How does a binder grip a surface that mixes exposed backbone, aromatic rings, prolines and charges of both signs? Polar groups must find partners to make up for the water they lose, while rings need something to lie against. That is the problem this site on bacterial dTDP-4-dehydrorhamnose 3,5-epimerase poses for a nanobody. All structures here are modeled, and every verdict on binding is a prediction drawn from them, not a measurement.

The target's sequence: MIFHDTPLAGAHLVELEKRGDDRGFFARFYCQREFEAAGLNPIFVQLNNSLTVQRGTLRGMHYQLPPAAEVKVVRCIQGALYDVIADLRPQSPTYGQWFGAELSAENRLMMYVPQGFCHGFVTLTDNAEALYMSSAFYSPDHERGIRYDDPWLGIEWPVELKELSEKDQRWPRYDPRSPDTKTLRDLP

The starting nanobody: QVQLQESGGGLVQAGGSLRLSCAASGYTSRIYRMGWYRQAPGKEREFVAAITTGGDIYYADSVKGRFTISRDNAKNTVYLQMNSLKPEDTAVYYCAANVKQGSSRLYWGQGTQVTVSS

Predicted structure:
């Protein structure tokens, strides 16, 4: 795998190294040794698959608090999505910045999302499928979110939003004074 | 590119006031947030205050009620009115601007020294 830096500290775009011939290709999209050698989290405990039927559907912006803070590796395995991350770590050199990239079945790119980031996406095609790994178990008591149109984050979505859940519509706006924000201070 | 120029730093006695200014120039039409960070010697840079182009205002706990951020959108200038200054407020104060250029880009000023004597 090739780990490309992003503008956000500790976040990467991950490119597959394909090996193949006229029949197709083989590629590793996770390897504990490659992640560890790159200085990244080498252990993932949950793998999830989602299907989103309608183009222009938004999911996010989600994160979990310590001790259930997540590293995520996000891949699109069918269709395409615009994947967005934002650095919520108050001591980070990239605190309060966001980064977006297209993840698709065609480009096979993955997003490595450090702990203390929030994550979301908007689907660019119908029937988009995300496959992602998490370093922590889902923890409802630690689940948090920030509204997709939060003015402090200032995320620019590339398409008109057609659908989002009631839960994703009800996330609060960002508050740097929140106790939740303070729990993220010491994350690397 | 965006360039940021701070002014208004200096030496002040505890309990006193200062007003910082930061003027943005260059590609300012894509700025969506401006604000202030500070860094004391041997410490990490920390958030102080920010204001969005829509007028949303944010403060760190350590300055809420003492500092006031404001913006002149016509001049692309933000101000930080610092009242009831404490020795703990001694730091280099940096202006920052967040710009939409395909993703969020962050630009910094050179910083202005604020020193609060007891």
């Amino acid at each position: 795998m090739i780990f490309h830096d992003t503008p956000l500290a500790g976040a990467h775009l991950v490119e597959l190294e394909k090996r193949g011939d006229d029949r197709g290709f083989f590629a590793r999209f996770y390897c504990q040794r490659e992640f560890e050698a790159a200085g990244l989290n080498p252990i993932f405990v949950q793998l999830n698959n989602s299907l989103t039927v309608q183009r222009g559907t938004l999911r996010g912006m989600h994160y979990q608090l310590p001790p259930a803070a997540e590293v995520k590796v996000v891949r699109c395995i069918q269709g395409a999505l615009y994947d967005v991350i934002a650095d919520l770590r108050p001591q980070s050199p990239t605190y309060g910045q966001w980064f977006g990239a297209e993840l698709s079945a065609e480009n096979r790119l993955m997003m490595y999302v450090p702990q203390g980031f929030c994550h979301g996406f908007v689907t660019l095609t119908d029937n988009a499928e995300a496959l992602y790994m998490s370093s922590a178990f889902y923890s409802p008591d630690h689940e948090r979110g920030i509204r997709y149109d939060d003015p402090w984050l200032g995320i620019e979505w590339p398409v008109e939003l057609k659908e989002l859940s009631e839960k994703d519509q009800r996330w609060p706006r960002y508050d740097p004074r929140s106790p939740d924000t303070k729990t993220l201070r010491d994350l690397p | 590119q965006v360039q940021l120029q701070e002014s208004g730093g200096g030496l002040v006695q505890a309990g006193g006031s200062l007003r910082l200014s930061c003027a943005a120039s260059g590609y300012t039409s894509r700025i969506y947030r401006m604000g202030w960070y500070r860094q004391a010697p041997g410490k990490e840079r920390e958030f102080v205050a920010a204001i969005t182009t829509g007028g949303d205002i944010y403060y760190a706990d350590s300055v809420k009620g003492r500092f006031t951020i404001s913006r002149d959108n016509a001049k692309n200038t933000v101000y930080l009115q610092m009242n009831s200054l404490k020795p703990e407020d001694t730091a280099v104060y940096y202006c920052a601007a967040n710009v939409k250029q395909g993703s969020s880009r962050l630009y910094w000023g050179q910083g202005t020294q604020v020193t609060v004597s007891s």

Nanobody residues are numbered sequentially, not by an antibody scheme. Each variant is built on the best design so far, the incumbent, and compared with it.

Does Y59L/S104D weaken or strengthen predicted binding? It weakens it greatly, and no reliable binding arrangement emerges. The binder's Tyr59, in CDR2, only grazes target Pro176 and Arg177, whereas Ser104, in CDR3, lies against target Gln97 and Trp98 and hydrogen-bonds to them through its backbone. A charged aspartate may disturb that close pairing, though the two changes cannot be separated.

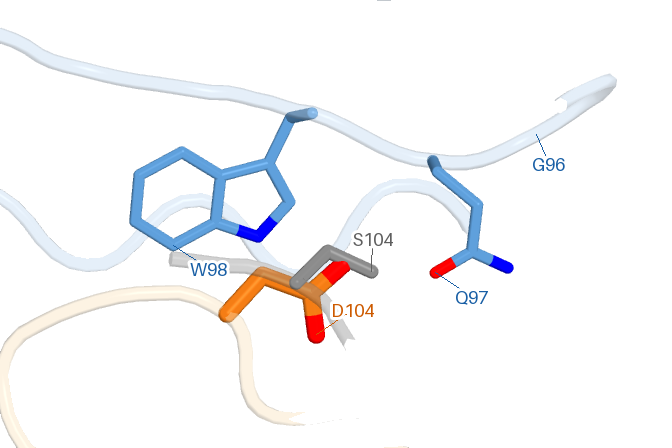
S104D is shown by target Gly96, Gln97 and Trp98, with the old side chain gray, the new one orange and target residues blue. Only one of the repeated predictions is pictured each time, with dashes for its possible hydrogen bonds; some don't hold up in repeat predictions, and the text doesn't count them.

Is modeled binding enhanced by the G102M variant? No, it is diminished. Gly102 in CDR3 brushes target Tyr82 and Trp98, but methionine finds no lasting partner. The binder shifts, gaining hydrogen bonds from its Tyr37 to target Tyr95 and Gln97 while losing packing on target Pro151 and Pro176. The loop may need glycine's small size or flexibility here.

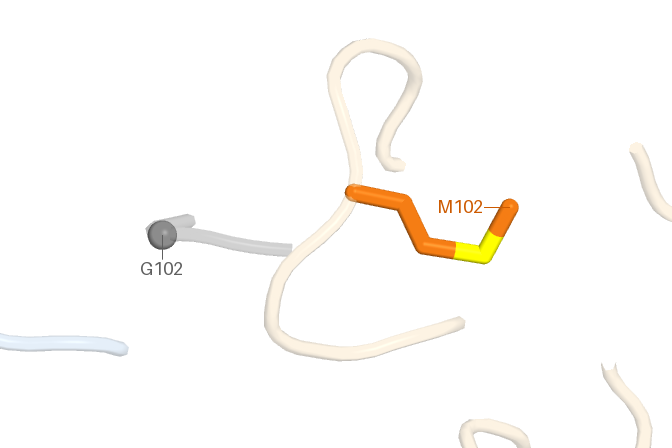
G102M is shown with the old binder laid onto the new pose and no target residue close enough to draw.

Does K100R/S103G impair predicted binding? No, it improves it, and this variant becomes the incumbent. In CDR3, Lys100 rests against target Gly154 and Glu156; arginine keeps the Glu156 contact and hydrogen-bonds to the Gly154 backbone. Gly103 trades serine's packing on target Phe99 for light contact along Trp98 to Gly100. Arginine's reach and hydrogen-bond donors offer a plausible explanation, but glycine may contribute too.

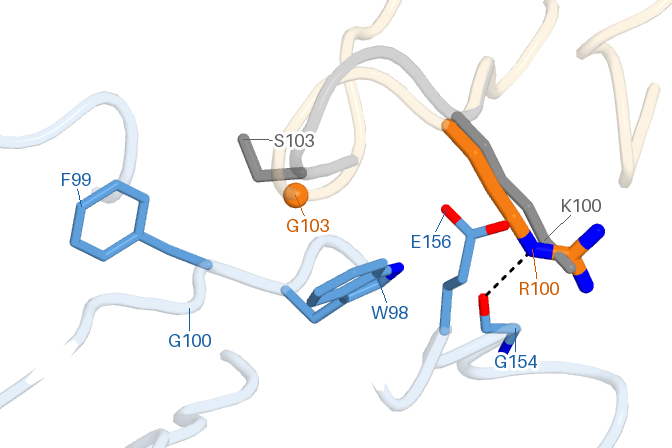
K100R/S103G is shown with target Trp98, Phe99, Gly100, Gly154 and Glu156.

Would R30L/R100K damage the modeled interface? Yes, binding likely suffers badly. Arg30 in CDR1 forms a salt bridge with target Glu156, and leucine makes no steady contact in its place. Lysine at 100 merely grazes target Gly154, without arginine's backbone hydrogen bond. Both changes withdraw contacts from the same patch, so their shares of the loss are unknown.

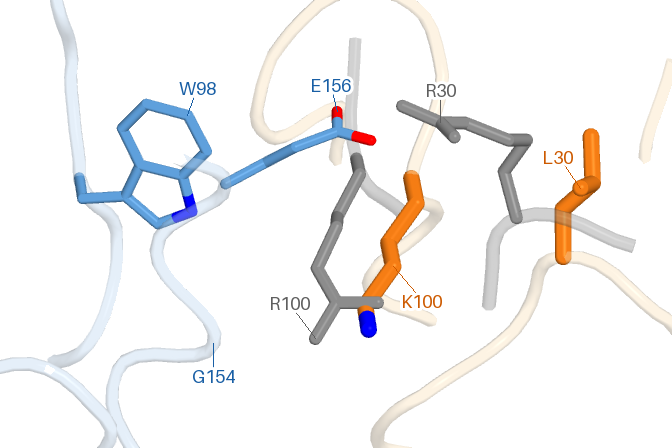
R30L/R100K is shown with target Trp98, Gly154 and Glu156.

If R100G were adopted, would it be worth keeping? No, predicted binding declines steeply. Glycine gives up the hydrogen bond to target Gly154 and scarcely reaches Glu156. Farther off, the binder's Ala50 gains contact with target Trp152, but its Asp61 loses a salt bridge to target Arg177. This single change suggests that the long side chain at 100 helps seat the whole binder.

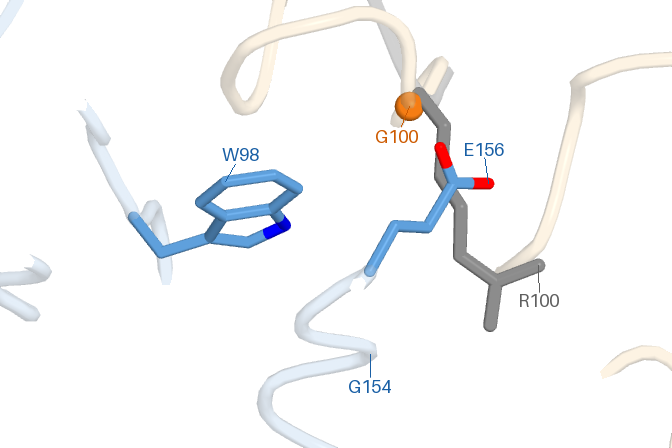
R100G is shown with target Trp98, Gly154 and Glu156.

Does R33E weaken or strengthen modeled binding? It weakens it severely, leaving no dependable pose. Arg33 in CDR1 lies against target Trp152 and hydrogen-bonds to the backbones of Gly96 and Trp152. Backbone carbonyl oxygens need donors, which arginine supplies and glutamate does not, so the change probably sets a negative charge among groups it cannot satisfy.

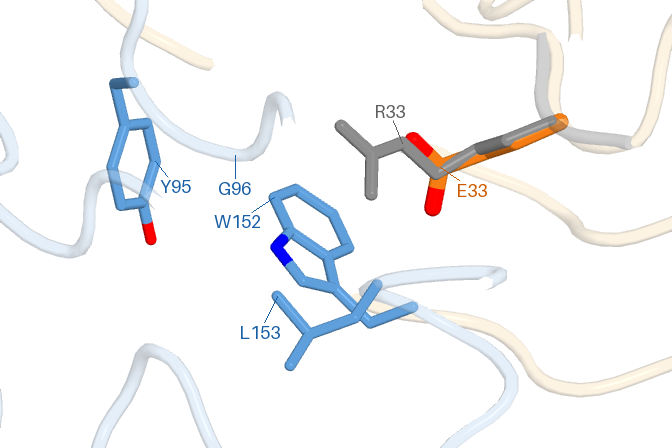
R33E is shown laid onto the earlier design's pose, with target Tyr95, Gly96, Trp152 and Leu153.

Is predicted binding enhanced by the G103L/L106Y variant? No, it is greatly diminished, and the model cannot place the binder with confidence. In the incumbent's CDR3, Gly103 skims target Trp98 to Gly100 and Leu106 rests on target Gln97. Both replacements add bulk and might crowd the loop against this strand, but without a trustworthy structure the cause stays open.

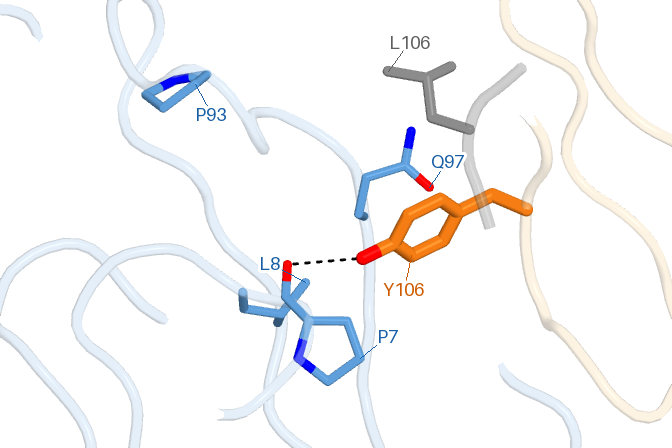
L106Y is shown with target Pro7, Leu8, Pro93 and Gln97.

Does G54E impair modeled binding? No, it is left about as it was, and the incumbent stays. Gly54 in CDR2 has no steady partner, and glutamate only brushes target Pro151. The position seems to sit at the rim, where a charge can remain in water at little cost or benefit.

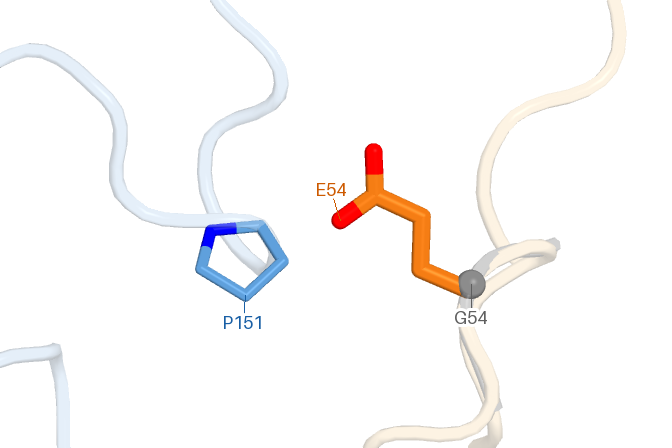
G54E is shown with target Pro151.

Would D56V/L106E damage the predicted interface? No, binding likely holds, though with no gain to carry forward. Valine at 56 in CDR2 keeps aspartate's packing on target Pro151 but loses its salt bridge to Arg173. Glutamate at 106 still rests on target Gln97 and adds a hydrogen bond to it, while the binder's Tyr58 and Ser104 gain hydrogen bonds to target Trp152 and Trp98, respectively. Gains may offset losses, or the salt bridge may matter little.

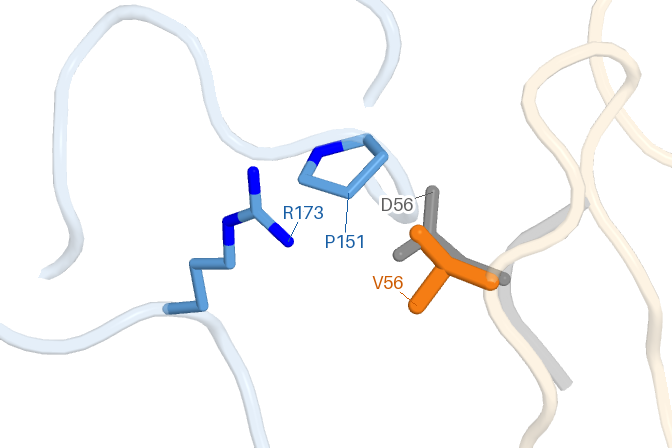
D56V is shown with target Pro151 and Arg173.

If L106R were adopted, would it be worth keeping? Yes, predicted binding improves, and it joins K100R/S103G in the incumbent. Arginine preserves leucine's packing on target Gln97 and reaches on to hydrogen-bond with the backbones of Pro93 and Tyr95. The binder's Phe47 also gains packing on target Tyr95, and its Tyr58 bonds to the target's Trp152 backbone. A long stem with a donor-rich tip appears well suited to this loop's exposed carbonyls.

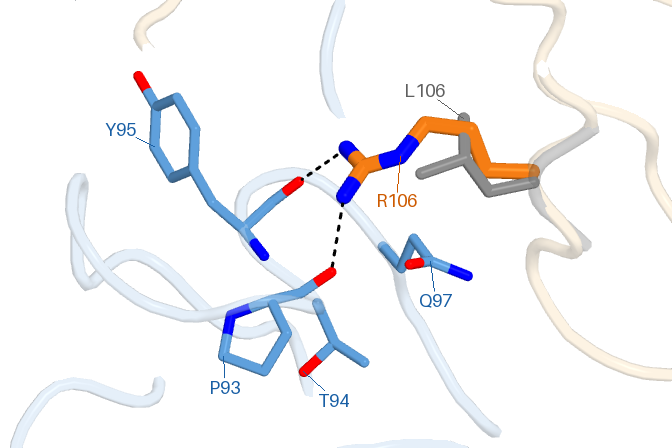
L106R is shown with target Pro93, Thr94, Tyr95 and Gln97.

Does G102A/S104L weaken or strengthen computed binding? It weakens it drastically, and no credible complex forms. The binder's Gly102 lightly touches target Tyr82 and Trp98 to Gly100, while its Ser104 pairs backbone to backbone with Trp98. Enlarging either could push CDR3 off the strand, though this variant cannot say which matters more.

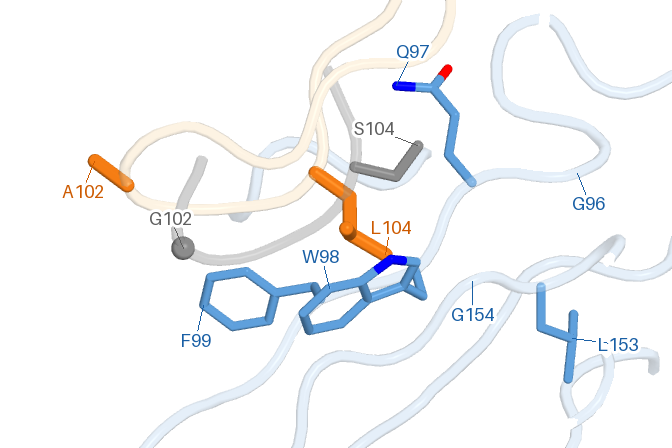
G102A/S104L is shown laid onto the earlier design's pose, with target Gly96 to Phe99, Leu153 and Gly154.

Is modeled binding enhanced by the D56E/G103Y variant? No, it is essentially unaltered, and neither change is kept. Glutamate at 56 preserves both the packing on target Pro151 and the salt bridge to Arg173. Tyrosine at 103 replaces glycine's glancing contacts with packing on target Pro7 and Phe99. Position 103 can evidently house a ring, so bulk there is an incomplete explanation for the G103L/L106Y result.

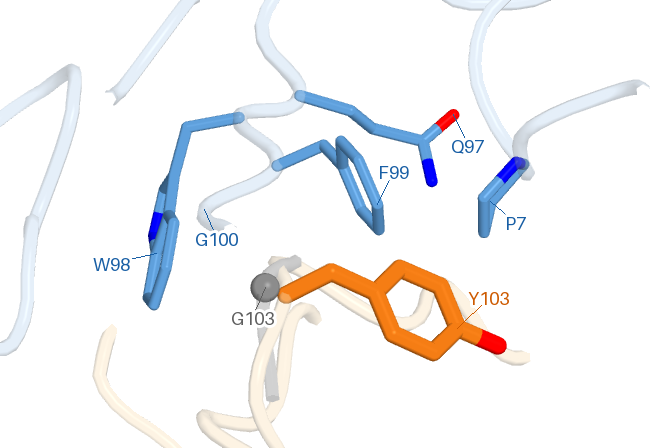
G103Y is shown with target Pro7 and Gln97 to Gly100.

Does S104N/R106V impair predicted binding? Yes, it does. Asparagine at 104 still hydrogen-bonds to target Gln97 and Trp98, but serine's backbone-to-backbone pairing is gone. Valine at 106 barely reaches Gln97 and cannot replace arginine's bonds to target Pro93 and Tyr95. The binder's Tyr32 and Tyr37 find new hydrogen bonds, yet packing on target Pro151 and Pro176 is lost, suggesting a less favorable seating.

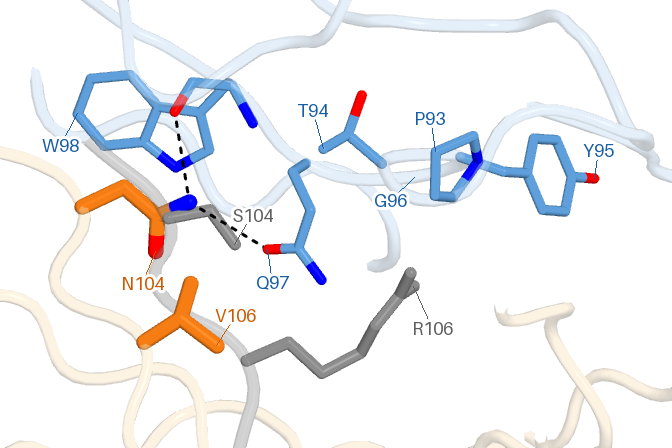
S104N/R106V is shown with target Pro93 to Trp98.

Would S104Q damage the modeled interface? Yes, binding likely suffers. Glutamine still lies against target Gln97 and Trp98 and bonds to the Trp98 backbone, but the hydrogen bonds from the binder's own backbone disappear. The binder's Tyr32 gains a bond to target Trp98, while its Tyr58 loses the one to target Trp152. Serine's advantage is probably that it is small enough to let the two main chains meet.

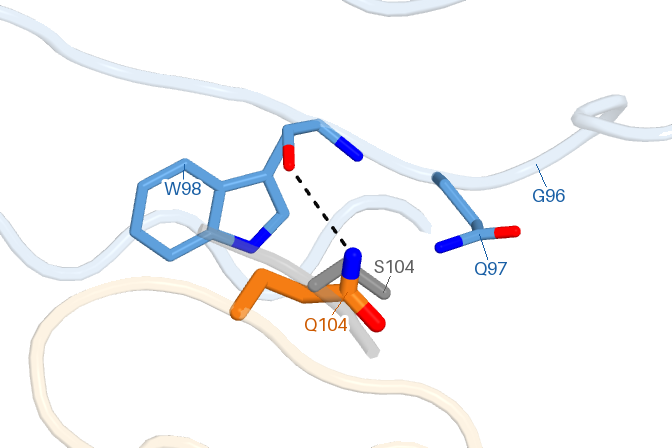
S104Q is shown with target Gly96, Gln97 and Trp98.

If R105L/R106E were adopted, would it be worth keeping? No, predicted binding declines. Arg105 in CDR3 only grazes target Gln97, and leucine makes no steady contact. Glutamate at 106 keeps the packing on Gln97 but cannot donate to the Pro93 and Tyr95 carbonyls, and the binder's Tyr58 loses its bond to target Trp152. Position 106 is the likelier cause, and glutamate's earlier tolerance fits, since it then replaced leucine, which also lacks those bonds.

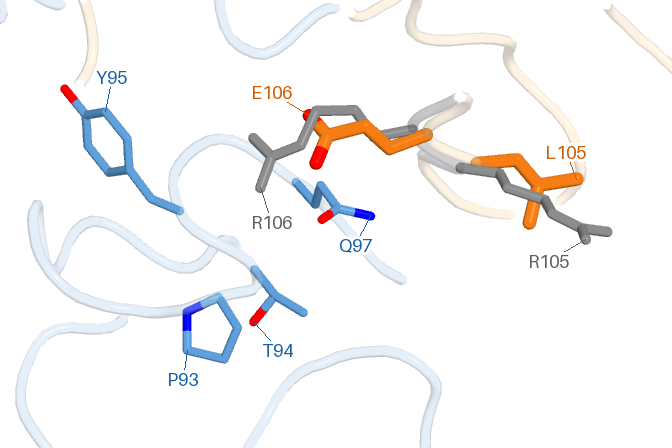
R105L/R106E is shown with target Pro93, Thr94, Tyr95 and Gln97.

Does D56K weaken or strengthen predicted binding? It weakens it sharply. Lysine still touches target Pro151, but the salt bridge to Arg173 is gone, and the binder's Arg106 loses its bond to target Pro93. Because valine gave up the same salt bridge in a variant that held steady, the likelier problem is a positive charge placed near Arg173.

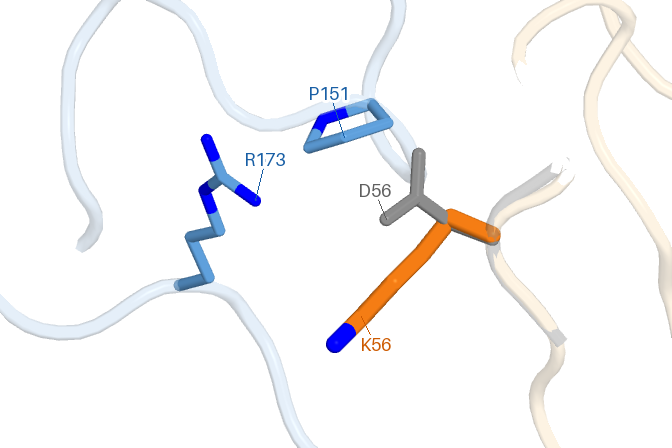
D56K is shown with target Pro151 and Arg173.

Is computed binding enhanced by the R30L/S104E variant? No, it is heavily diminished, with no convincing pose. Leucine cannot form the binder's Arg30 salt bridge to target Glu156, and glutamate brings length and charge to the spot where Ser104 pairs with target Trp98. Either change could be responsible, or both.

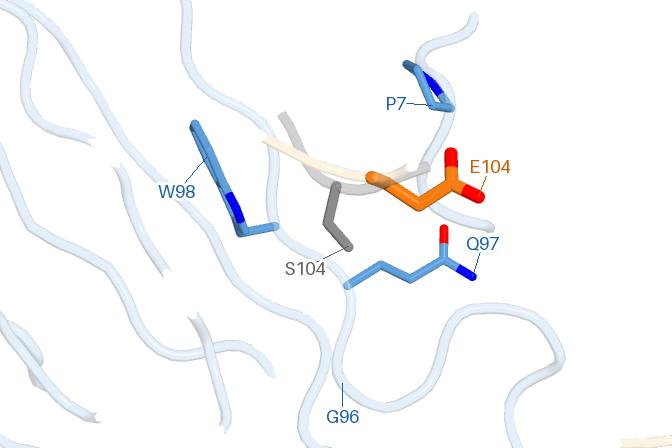
S104E is shown with target Pro7, Gly96, Gln97 and Trp98.

Does R33I/S104Y impair modeled binding? Yes, severely, and the binder has no reliable placement. Isoleucine lacks the donors that Arg33 offers to the backbones of target Gly96 and Trp152, and tyrosine puts a large ring where serine nestles against target Gln97 and Trp98. Both fit the earlier losses at these positions, though neither is isolated here.

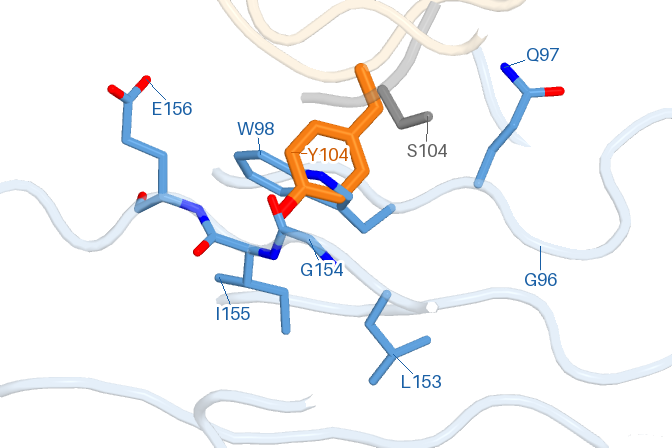
S104Y is shown laid onto the earlier design's pose, with target Gly96 to Trp98 and Leu153 to Glu156.

The best design overall carries K100R/S103G/L106R. It is predicted to bind far better than the starting nanobody, with a confidently modeled interface.

Its sequence: QVQLQESGGGLVQAGGSLRLSCAASGYTSRIYRMGWYRQAPGKEREFVAAITTGGDIYYADSVKGRFTISRDNAKNTVYLQMNSLKPEDTAVYYCAANVRQGGSRRYWGQGTQVTVSS

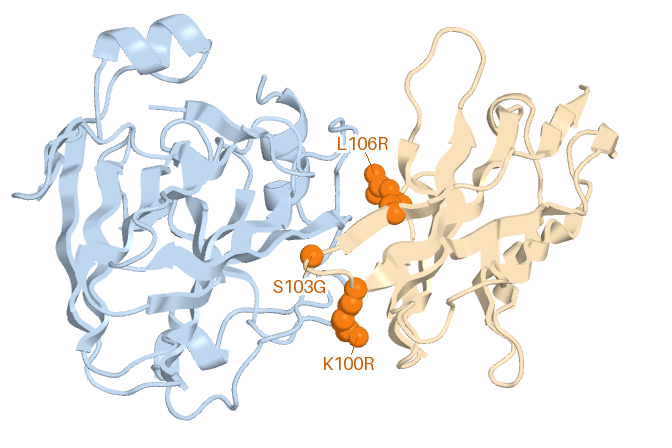
The whole final complex is shown with the target pale blue, the binder pale orange and side chains that differ from the start as orange spheres.

What, then, does this target want from a binder? Above all, the predictions favor partners for its exposed backbone. Binder Arg33 serves target Gly96 and Trp152, Arg100 serves Gly154, and Arg106 serves Pro93 and Tyr95. Small residues are favored where CDR3 meets the target strand: serine at 104, whose backbone pairs with Trp98, and glycine at 102.

Around these, the modeled interface uses the binder's aromatic Tyr32, Phe47 and Tyr58 to cover target Leu153, Tyr95, Trp152 and Pro176, although none of the three is varied here. Complementary charges complete it, with binder Arg30 facing target Glu156, Asp56 facing Arg173, and Asp61 facing Arg177 and Lys182. Positions 54 and 103 show some tolerance, and 56 appears to accept an acidic or a small neutral side chain.

The predictions argue against a positive charge at 56, an acid at 33, larger residues at 102 or 104, and stripping the arginines from 100 or 106. They also lean against leucine at 30, though it appears only alongside other changes.